User: A phenylalanine on a loop of the bacterial ribonuclease VapC sits among several side chains of this nanobody. How do mutations around that site affect the interface?

Target: MIVVDASAVVEVILDTPAAERIAKLFFDSGESLHAPHLLDVEVAQVLRRLAATGFVEAGRARGALADLADLQVVRYPHDVLLPRVWELRHNVSAYDAVYVALAETLDAKLLTGDRRLAAAIGHLHVETI

Starting nanobody: QWQLVESGGGLVQAGGSLRLSCTASGFGIYDFYLGWYRQTAGNEREWVAFIDADGDTDYADSVEGRFTISRDNAKNTVYLQMNSLKPEDTAVYYCAASFEFGGYPISLKYWGQGTPVTVSS

In silico complex, binder last:
């Protein structure tokens, strides 16, 4: 099982220069992809900001949002994770902690672009992209 | 249309100084990870310096102590102050921008056209 965050997913659905390498991390092991429901909102917000700045054309950003729906990711509610999110409050933000808590619950590797998150969480298998 | 335009390149004697500017148009730089790269003929582009959205900087070993990167978000401009220039600093200098979110620069980069710098002995 692999838990993926918005940074990793955005690279794949936008087909960025890093997309091929990250897609291999997602798919080559045959492991299922997992995320909290928060993933969808975070990806939508990143795509919104990329389009608003003009860094990515609006049609491309909308197409990437549709591709998120086609990505085979198992999504999880937050409520059962909140006790662990609270325990992590001194190490990471609640937004990051929900991904960490899910990865712990599933005994899964966490894939992230956030090097600060990787450095902050030493007890979890965090792979940086 | 989006553009990064470098300026300030030219011919300078060894030991001299130049200040490069890179001005963005069509977008604001405040959410961007900004950098300078340089390229000599027949070689890959070499990283020189970075500045993130928070103003934190890093430098290649070959230029640390001699070069200073800075940003002025109000002028939509990033600078490279190059002091104590050596003939080995001769290259075309490129400005680059990556969108940054949550402390992560996405791999998609936007490049300037480059400004040539020649350091004569």
């Amino acid at each position: 099982m692999i838990v993926v965050d918005a940074s990793a997913v955005v690279e794949v659905i936008l087909d960025t220069p890093a997309a091929e390498r990250i897609a291999k991390l997602f798919f080559d092991s045959g492991e299922s992809l997992h995320a909290p429901h928060l993933l969808d909102v975070e990806v939508a917000q990143v795509l919104r900001r990329l389009a608003a700045t003009g860094f990515v054309e609006a049609g491309r950003a909308r197409g990437a949002l549709a591709d998120l729906a086609d990505l085979q990711v198992v999504r999880y509610p937050h409520d059962v994770l909140l006790p662990r999110v609270w325990e992590l409050r001194h190490n990471v933000s609640a937004y990051d902690a929900v991904y960490v808590a899910l990865a712990e619950t599933l005994d899964a590797k966490l894939l992230t672009g956030d090097r600060r998150l990787a450095a902050a969480i030493g007890h979890l298998h965090v792979e940086t992209i | 249309q989006w553009q990064l335009v470098e300026s300030g390149g030219g011919l300078v004697q060894a030991g001299g100084s130049l200040r490069l500017s890179c001005t963005a148009s069509g977008f604001g730089i405040y959410d961007f990870y900004l950098g300078w790269y340089r390229q000599t003929a027949g070689n890959e582009r070499e990283w020189v310096a970075f500045i993130d959205a928070d103003g934190d900087t890093d430098y290649a070993d070959s230029v640390e102590g001699r070069f200073t990167i800075s940003r002025d978000n109000a002028k939509n401009t990033v600078y490279l102050q190059m002091n104590s220039l050596k003939p080995e600093d001769t290259a075309v200098y490129y400005c680059a921008a990556s969108f940054e979110f949550g402390g992560y620069p996405i791999s998609l980069k936007y490049w300037g056209q480059g400004t040539p710098v020649t350091v004569s002995s």

Advisor: Every structure and outcome here is a computational prediction, with no laboratory measurement behind it. Numbering runs sequentially along each chain, without an antibody scheme.

That target residue is F55, surrounded by the binder's W2, F32, F99, I106, L108 and Y110. The binder's CDR3 loop also reaches target helices carrying S7, E11, V46, R49 and L50. Each candidate is compared with the template, the best design so far.

User: The binder's A97, in CDR3, only grazes target F55. What does A97L do?

Advisor: It is predicted to weaken binding severely. No reliable bound arrangement emerges, possibly because the base of the loop lacks room for leucine.

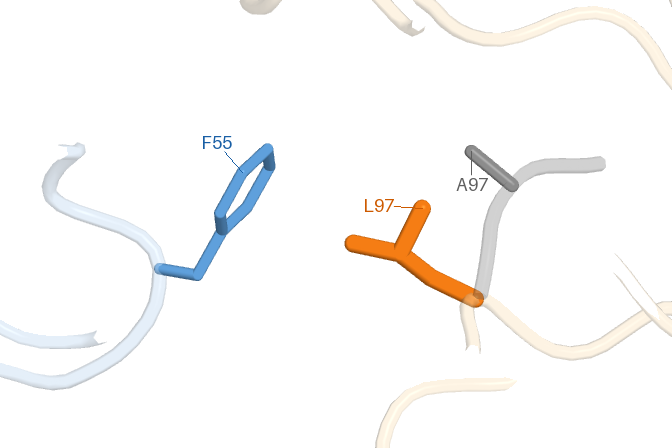
A97L beside target F55, with the old side chain gray, the new one orange and the target's residues blue. Only one of the repeated predictions is pictured each time, with dashes for its possible hydrogen bonds; the text goes by what most predictions agree on, which may be fewer bonds.

User: What about Y104H/P105V in CDR3? Y104 lies against target S7, E11, G113 and I129 and hydrogen-bonds to E11, which P105 just brushes.

Advisor: The modelled interaction gets stronger, and this candidate becomes the template. H104 keeps the hydrogen bond and the packing on S7, G113 and I129, while V105 stays peripheral. Binder I106 gains target T16, and binder D31 loses its salt bridge to target R49. A smaller ring or a freer backbone may help, but neither mutation can be credited alone.

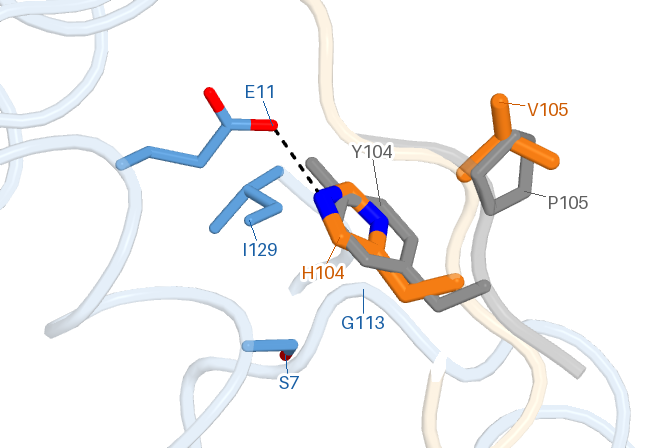
Y104H/P105V with target S7, E11, G113 and I129.

User: And F32L/S98A? F32 in CDR1 rests on target T53 and F55, while S98 in CDR3 hardly reaches F55.

Advisor: Predicted binding is essentially unchanged, so the template stays. L32 still meets F55, though not T53, and A98 remains marginal. Binder I106 loses target T16 and F55, among other shifts. Leucine seems able to supply enough hydrophobic surface at 32, at least in this pairing.

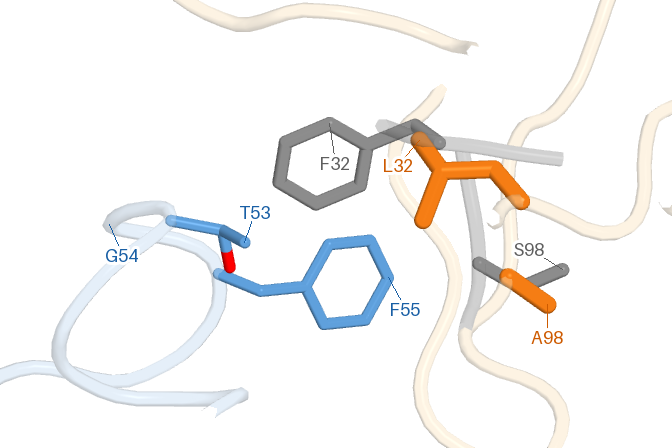
F32L/S98A with target T53, G54 and F55.

User: How does F32Y/I106H fare? F32 contacts target T53 and F55, and I106 in CDR3 contacts T16 and F55.

Advisor: The pair is predicted to be very harmful, leaving no dependable pose to inspect. Polar histidine may suit this hydrophobic spot poorly, although the added hydroxyl at 32 could also contribute.

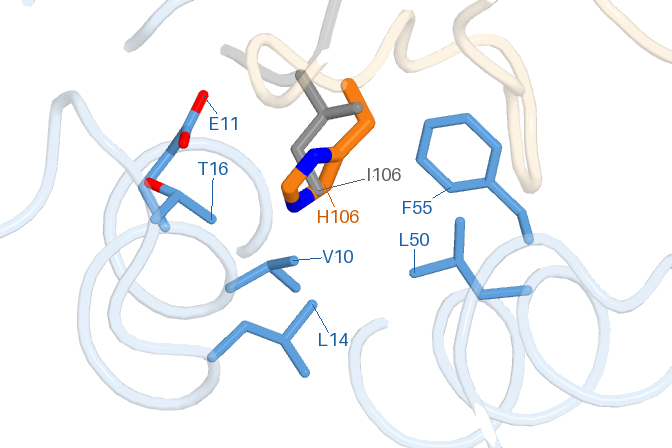
I106H laid onto the template's pose, with target V10, E11, L14, T16, L50 and F55.

User: What if that same isoleucine, against target T16 and F55, changes through I106L?

Advisor: This is predicted to improve binding, and it is carried into the template. L106 lies against target E11 and L50, and the binder's framework residue W2 gains packing with target T53. Leucine branches farther from the backbone than isoleucine, which probably fits the same hydrophobic bulk better between the helices.

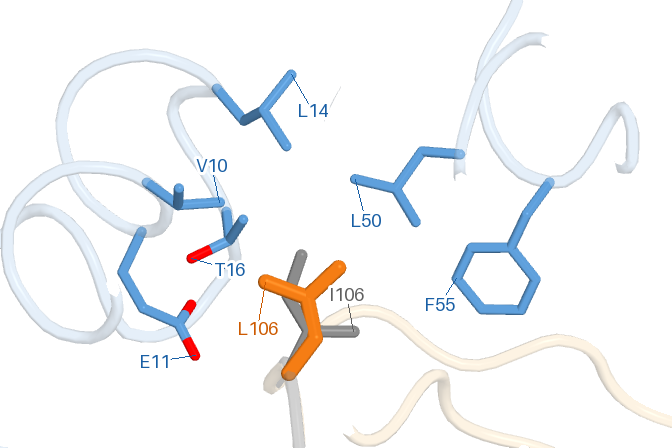
I106L with target V10, E11, L14, T16, L50 and F55.

User: With L106 now touching target E11 and L50, what follows from L106K?

Advisor: The modelled interaction gets much weaker, and the nanobody has no convincing placement. Lysine could in principle pair with E11, but burying a charge beside L50 likely costs more than that would return.

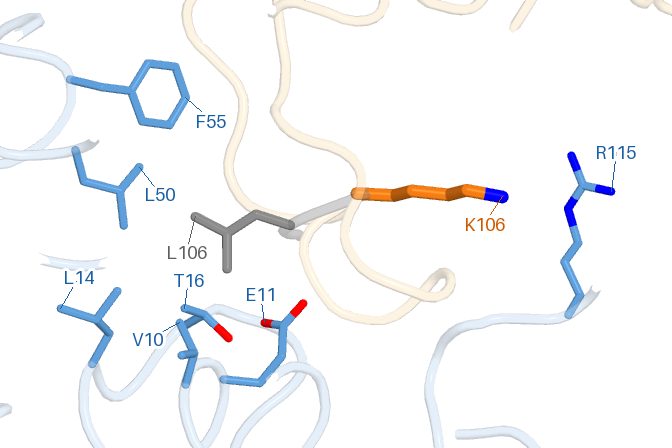
L106K laid onto the template's pose, with target V10, E11, L14, T16, L50, F55 and R115.

User: F101 in CDR3 covers target S7, V10 and V46. What happens with F101V?

Advisor: It is predicted to diminish binding. V101 reaches target A6, S7 and V46, and binder L106 picks up V10. The small side chain presumably fills this largely nonpolar patch less completely than a ring.

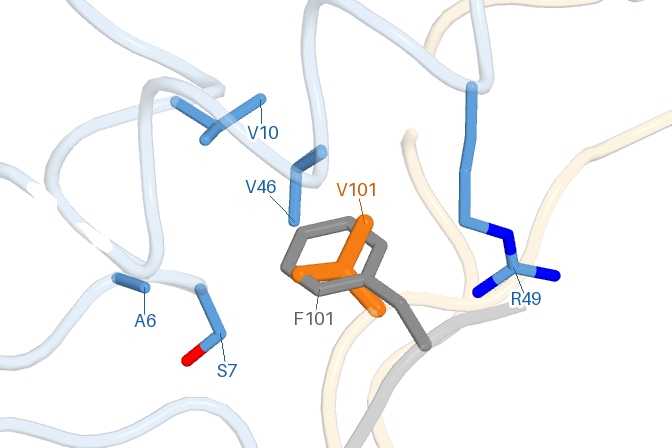
F101V with target A6, S7, V10, V46 and R49.

User: And F101E, replacing the same ring on target S7, V10 and V46?

Advisor: That mutation is predicted to impair binding. E101 forms a salt bridge with target R49 and keeps V46, but gives up S7 and V10. The ion pair, even with new hydrogen bonds elsewhere, apparently cannot make up for the lost aromatic surface.

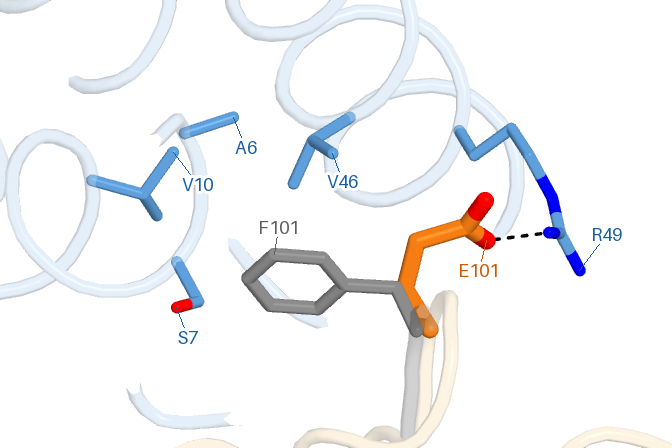
F101E with target A6, S7, V10, V46 and R49.

User: Binder S98 makes only glancing contact with target F55. What does S98Y change?

Advisor: It is predicted to be harmless but brings no advantage, so it is not kept. Y98 scarcely meets F55 either, while binder F32 gains target T53. The side chain probably points away from the interface.

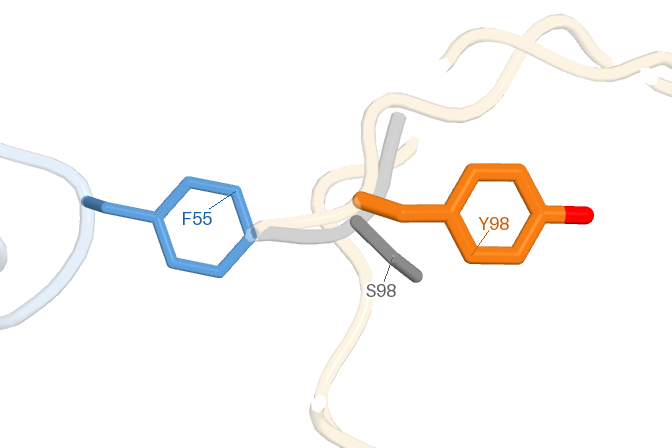
S98Y with target F55.

User: L108 in CDR3 leans on target P17 and F55. How about L108E?

Advisor: The modelled interaction holds about level, and the template retains leucine. E108 keeps both contacts and adds a salt bridge to target R60. If the position is partly exposed, competition from water could explain why that bridge adds so little.

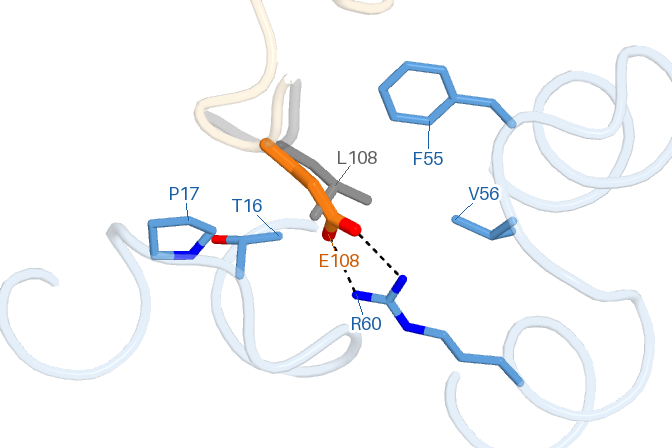
L108E with target T16, P17, F55, V56 and R60.

User: What of F101M/V105K? F101 sits on target S7, V10 and V46, and V105 skims E11.

Advisor: Together they are predicted to weaken binding. M101 retains all those partners and adds target A6, while K105 hardly engages E11, so the local contacts do not explain the drop. Flexible methionine may be a poor substitute for a rigid ring, but the lysine's effect cannot be separated.

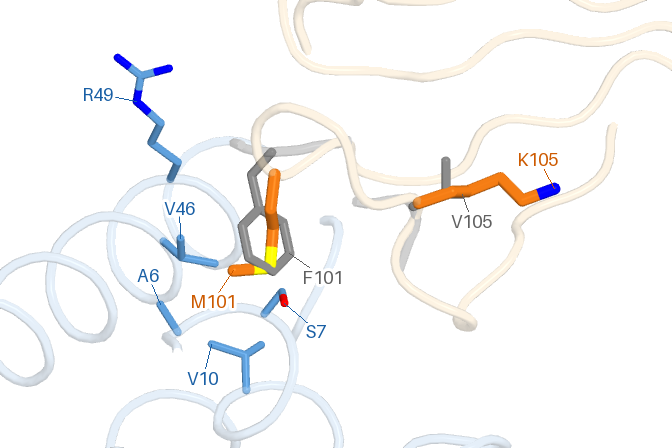
F101M/V105K with target A6, S7, V10, V46 and R49.

User: How does F101W do on that patch of target S7, V10 and V46?

Advisor: Expected binding stays much the same, and F101 remains. W101 meets the same residues, while binder L106 gains target F55 and binder H104 loses target I129. The patch seems to accept a larger ring without rewarding it.

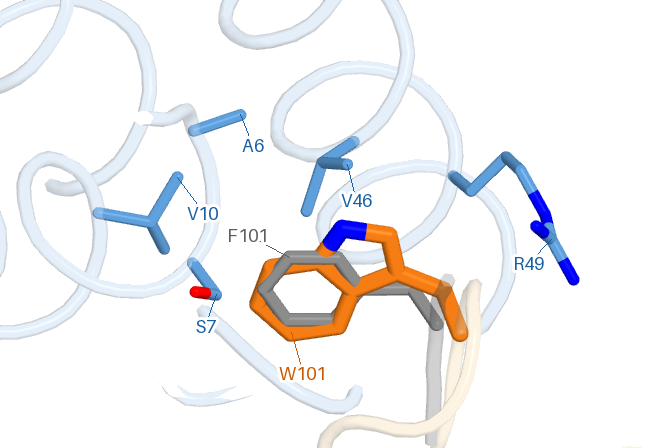
F101W with target A6, S7, V10, V46 and R49.

User: And F101Y, again starting from contacts with target S7, V10 and V46?

Advisor: There is no appreciable change in predicted binding, so the template stands. Y101 keeps only V46, which makes the result hard to explain from contacts alone. Across the variants at 101, an aromatic ring looks like the feature that matters.

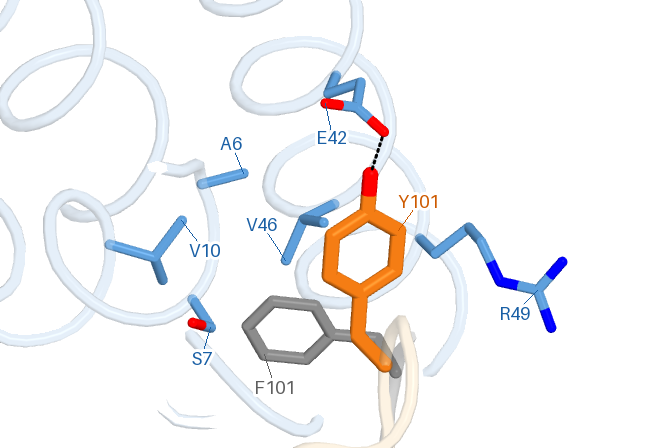
F101Y with target A6, S7, V10, E42, V46 and R49.

User: In the current template, D31 in CDR1 again has its salt bridge to target R49. What does D31S do?

Advisor: It is predicted to be neutral and is not adopted. S31 has no consistent partner, while binder L106 and Y110 gain contacts with target F55. Either the bridge contributes little or those shifts compensate.

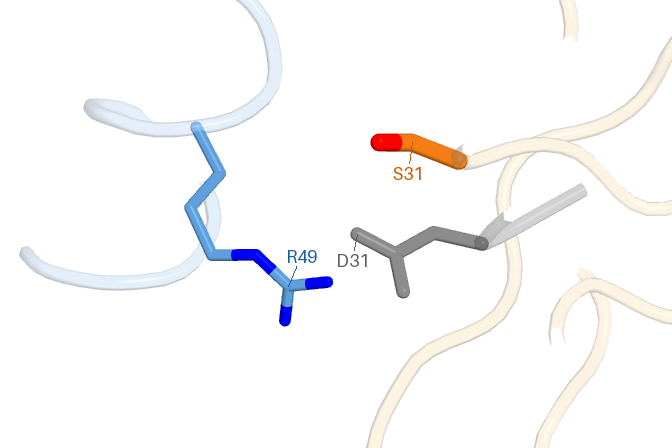
D31S with target R49.

User: What about F101V/L106V? F101 touches target S7, V10 and V46, and L106 touches E11 and L50.

Advisor: The modelled interaction gets weaker. V101 contacts target A6, S7, V10 and V46, but V106 loses L50, and binder F99 loses target R49. Both valines may be too short, though F101V is already predicted to be harmful alone, leaving the share of L106V uncertain.

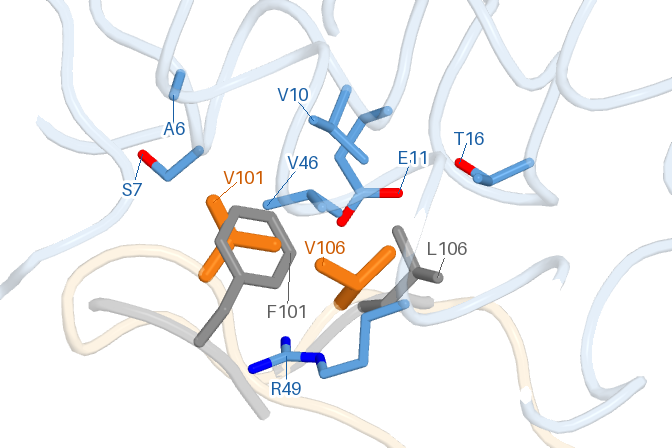
F101V/L106V with target A6, S7, V10, E11, T16, V46 and R49.

User: F99 in CDR3 presses against target R49, L50 and F55. What happens with F99L?

Advisor: It is predicted to boost binding, and this candidate becomes the template. L99 keeps R49 and L50 but releases F55, as does binder L108. In CDR1, F27 now meets target T53 and F55, and the G28 backbone hydrogen-bonds to R49. The smaller side chain plausibly lets CDR1 settle closer.

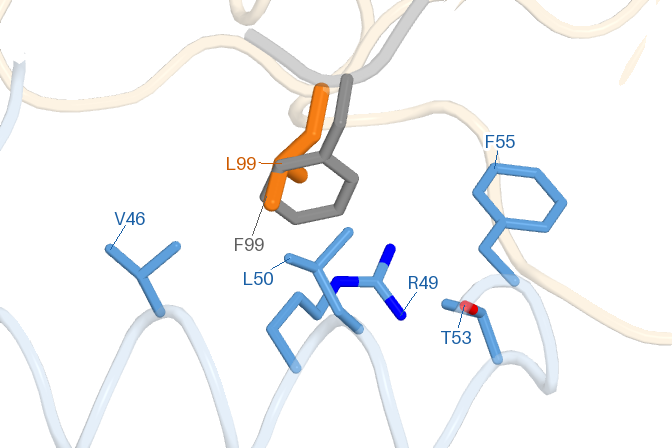
F99L with target V46, R49, L50, T53 and F55.

User: Y110 in CDR3 lies against target F55 and hydrogen-bonds to its backbone. How does Y110V fare?

Advisor: It is predicted to impair binding greatly. V110 still touches F55, but the hydrogen bond disappears, along with those contacts from binder F27 and G28. Tyrosine's reach and hydroxyl probably help hold the target loop where CDR1 can meet it.

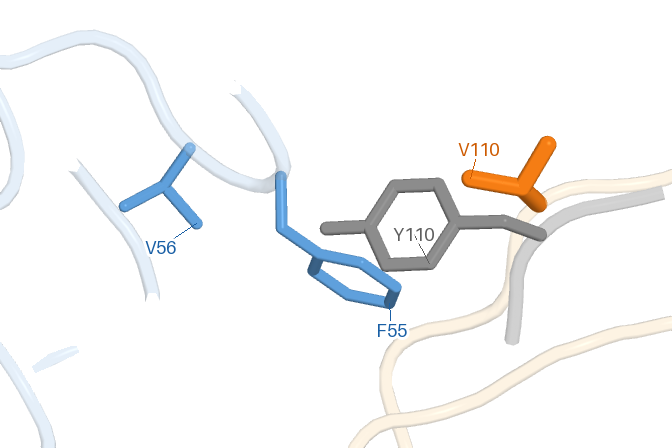
Y110V with target F55 and V56.

User: Which candidate comes out best overall?

Advisor: The one carrying F99L/Y104H/P105V/I106L. Its predicted binding is far stronger than the starting nanobody's, and its interface is modelled with confidence.

Final nanobody: QWQLVESGGGLVQAGGSLRLSCTASGFGIYDFYLGWYRQTAGNEREWVAFIDADGDTDYADSVEGRFTISRDNAKNTVYLQMNSLKPEDTAVYYCAASLEFGGHVLSLKYWGQGTPVTVSS

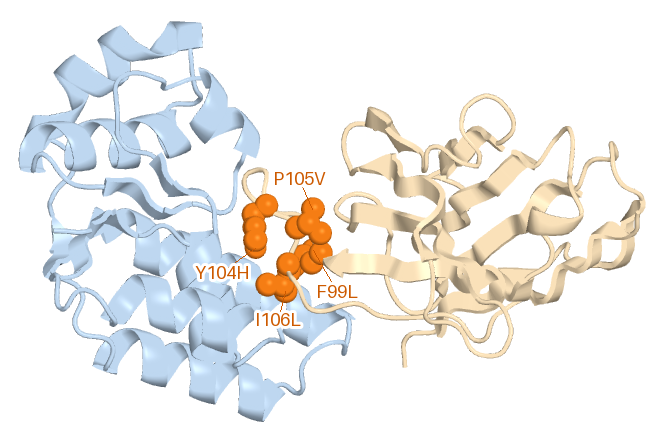
The whole final complex, with the target pale blue, the binder pale orange and the side chains that differ from the start as orange spheres.

User: So what does this target want from a binder?

Advisor: The predictions favor well-fitted hydrophobic side chains in CDR3: leucine at 99 against target R49 and L50, an aromatic ring at 101 over V10 and V46, and leucine at 106 beside L50. Around target F55 they favor binder Y110 with its hydrogen bond, joined by F27 and F32.

Polar contacts surround that core. Binder H104, favored together with V105, hydrogen-bonds to target E11. Binder S107 does too, and D52, D54 and D56 in CDR2 pair with target R116, although no mutation tests those residues. Binder positions 31, 98 and 108 tolerate the substitutions tried.

The predictions argue against added bulk at 97, small or acidic residues at 101, a positive charge at 106 and a short side chain at 110. They also give no support to trading hydrophobic packing for a salt bridge.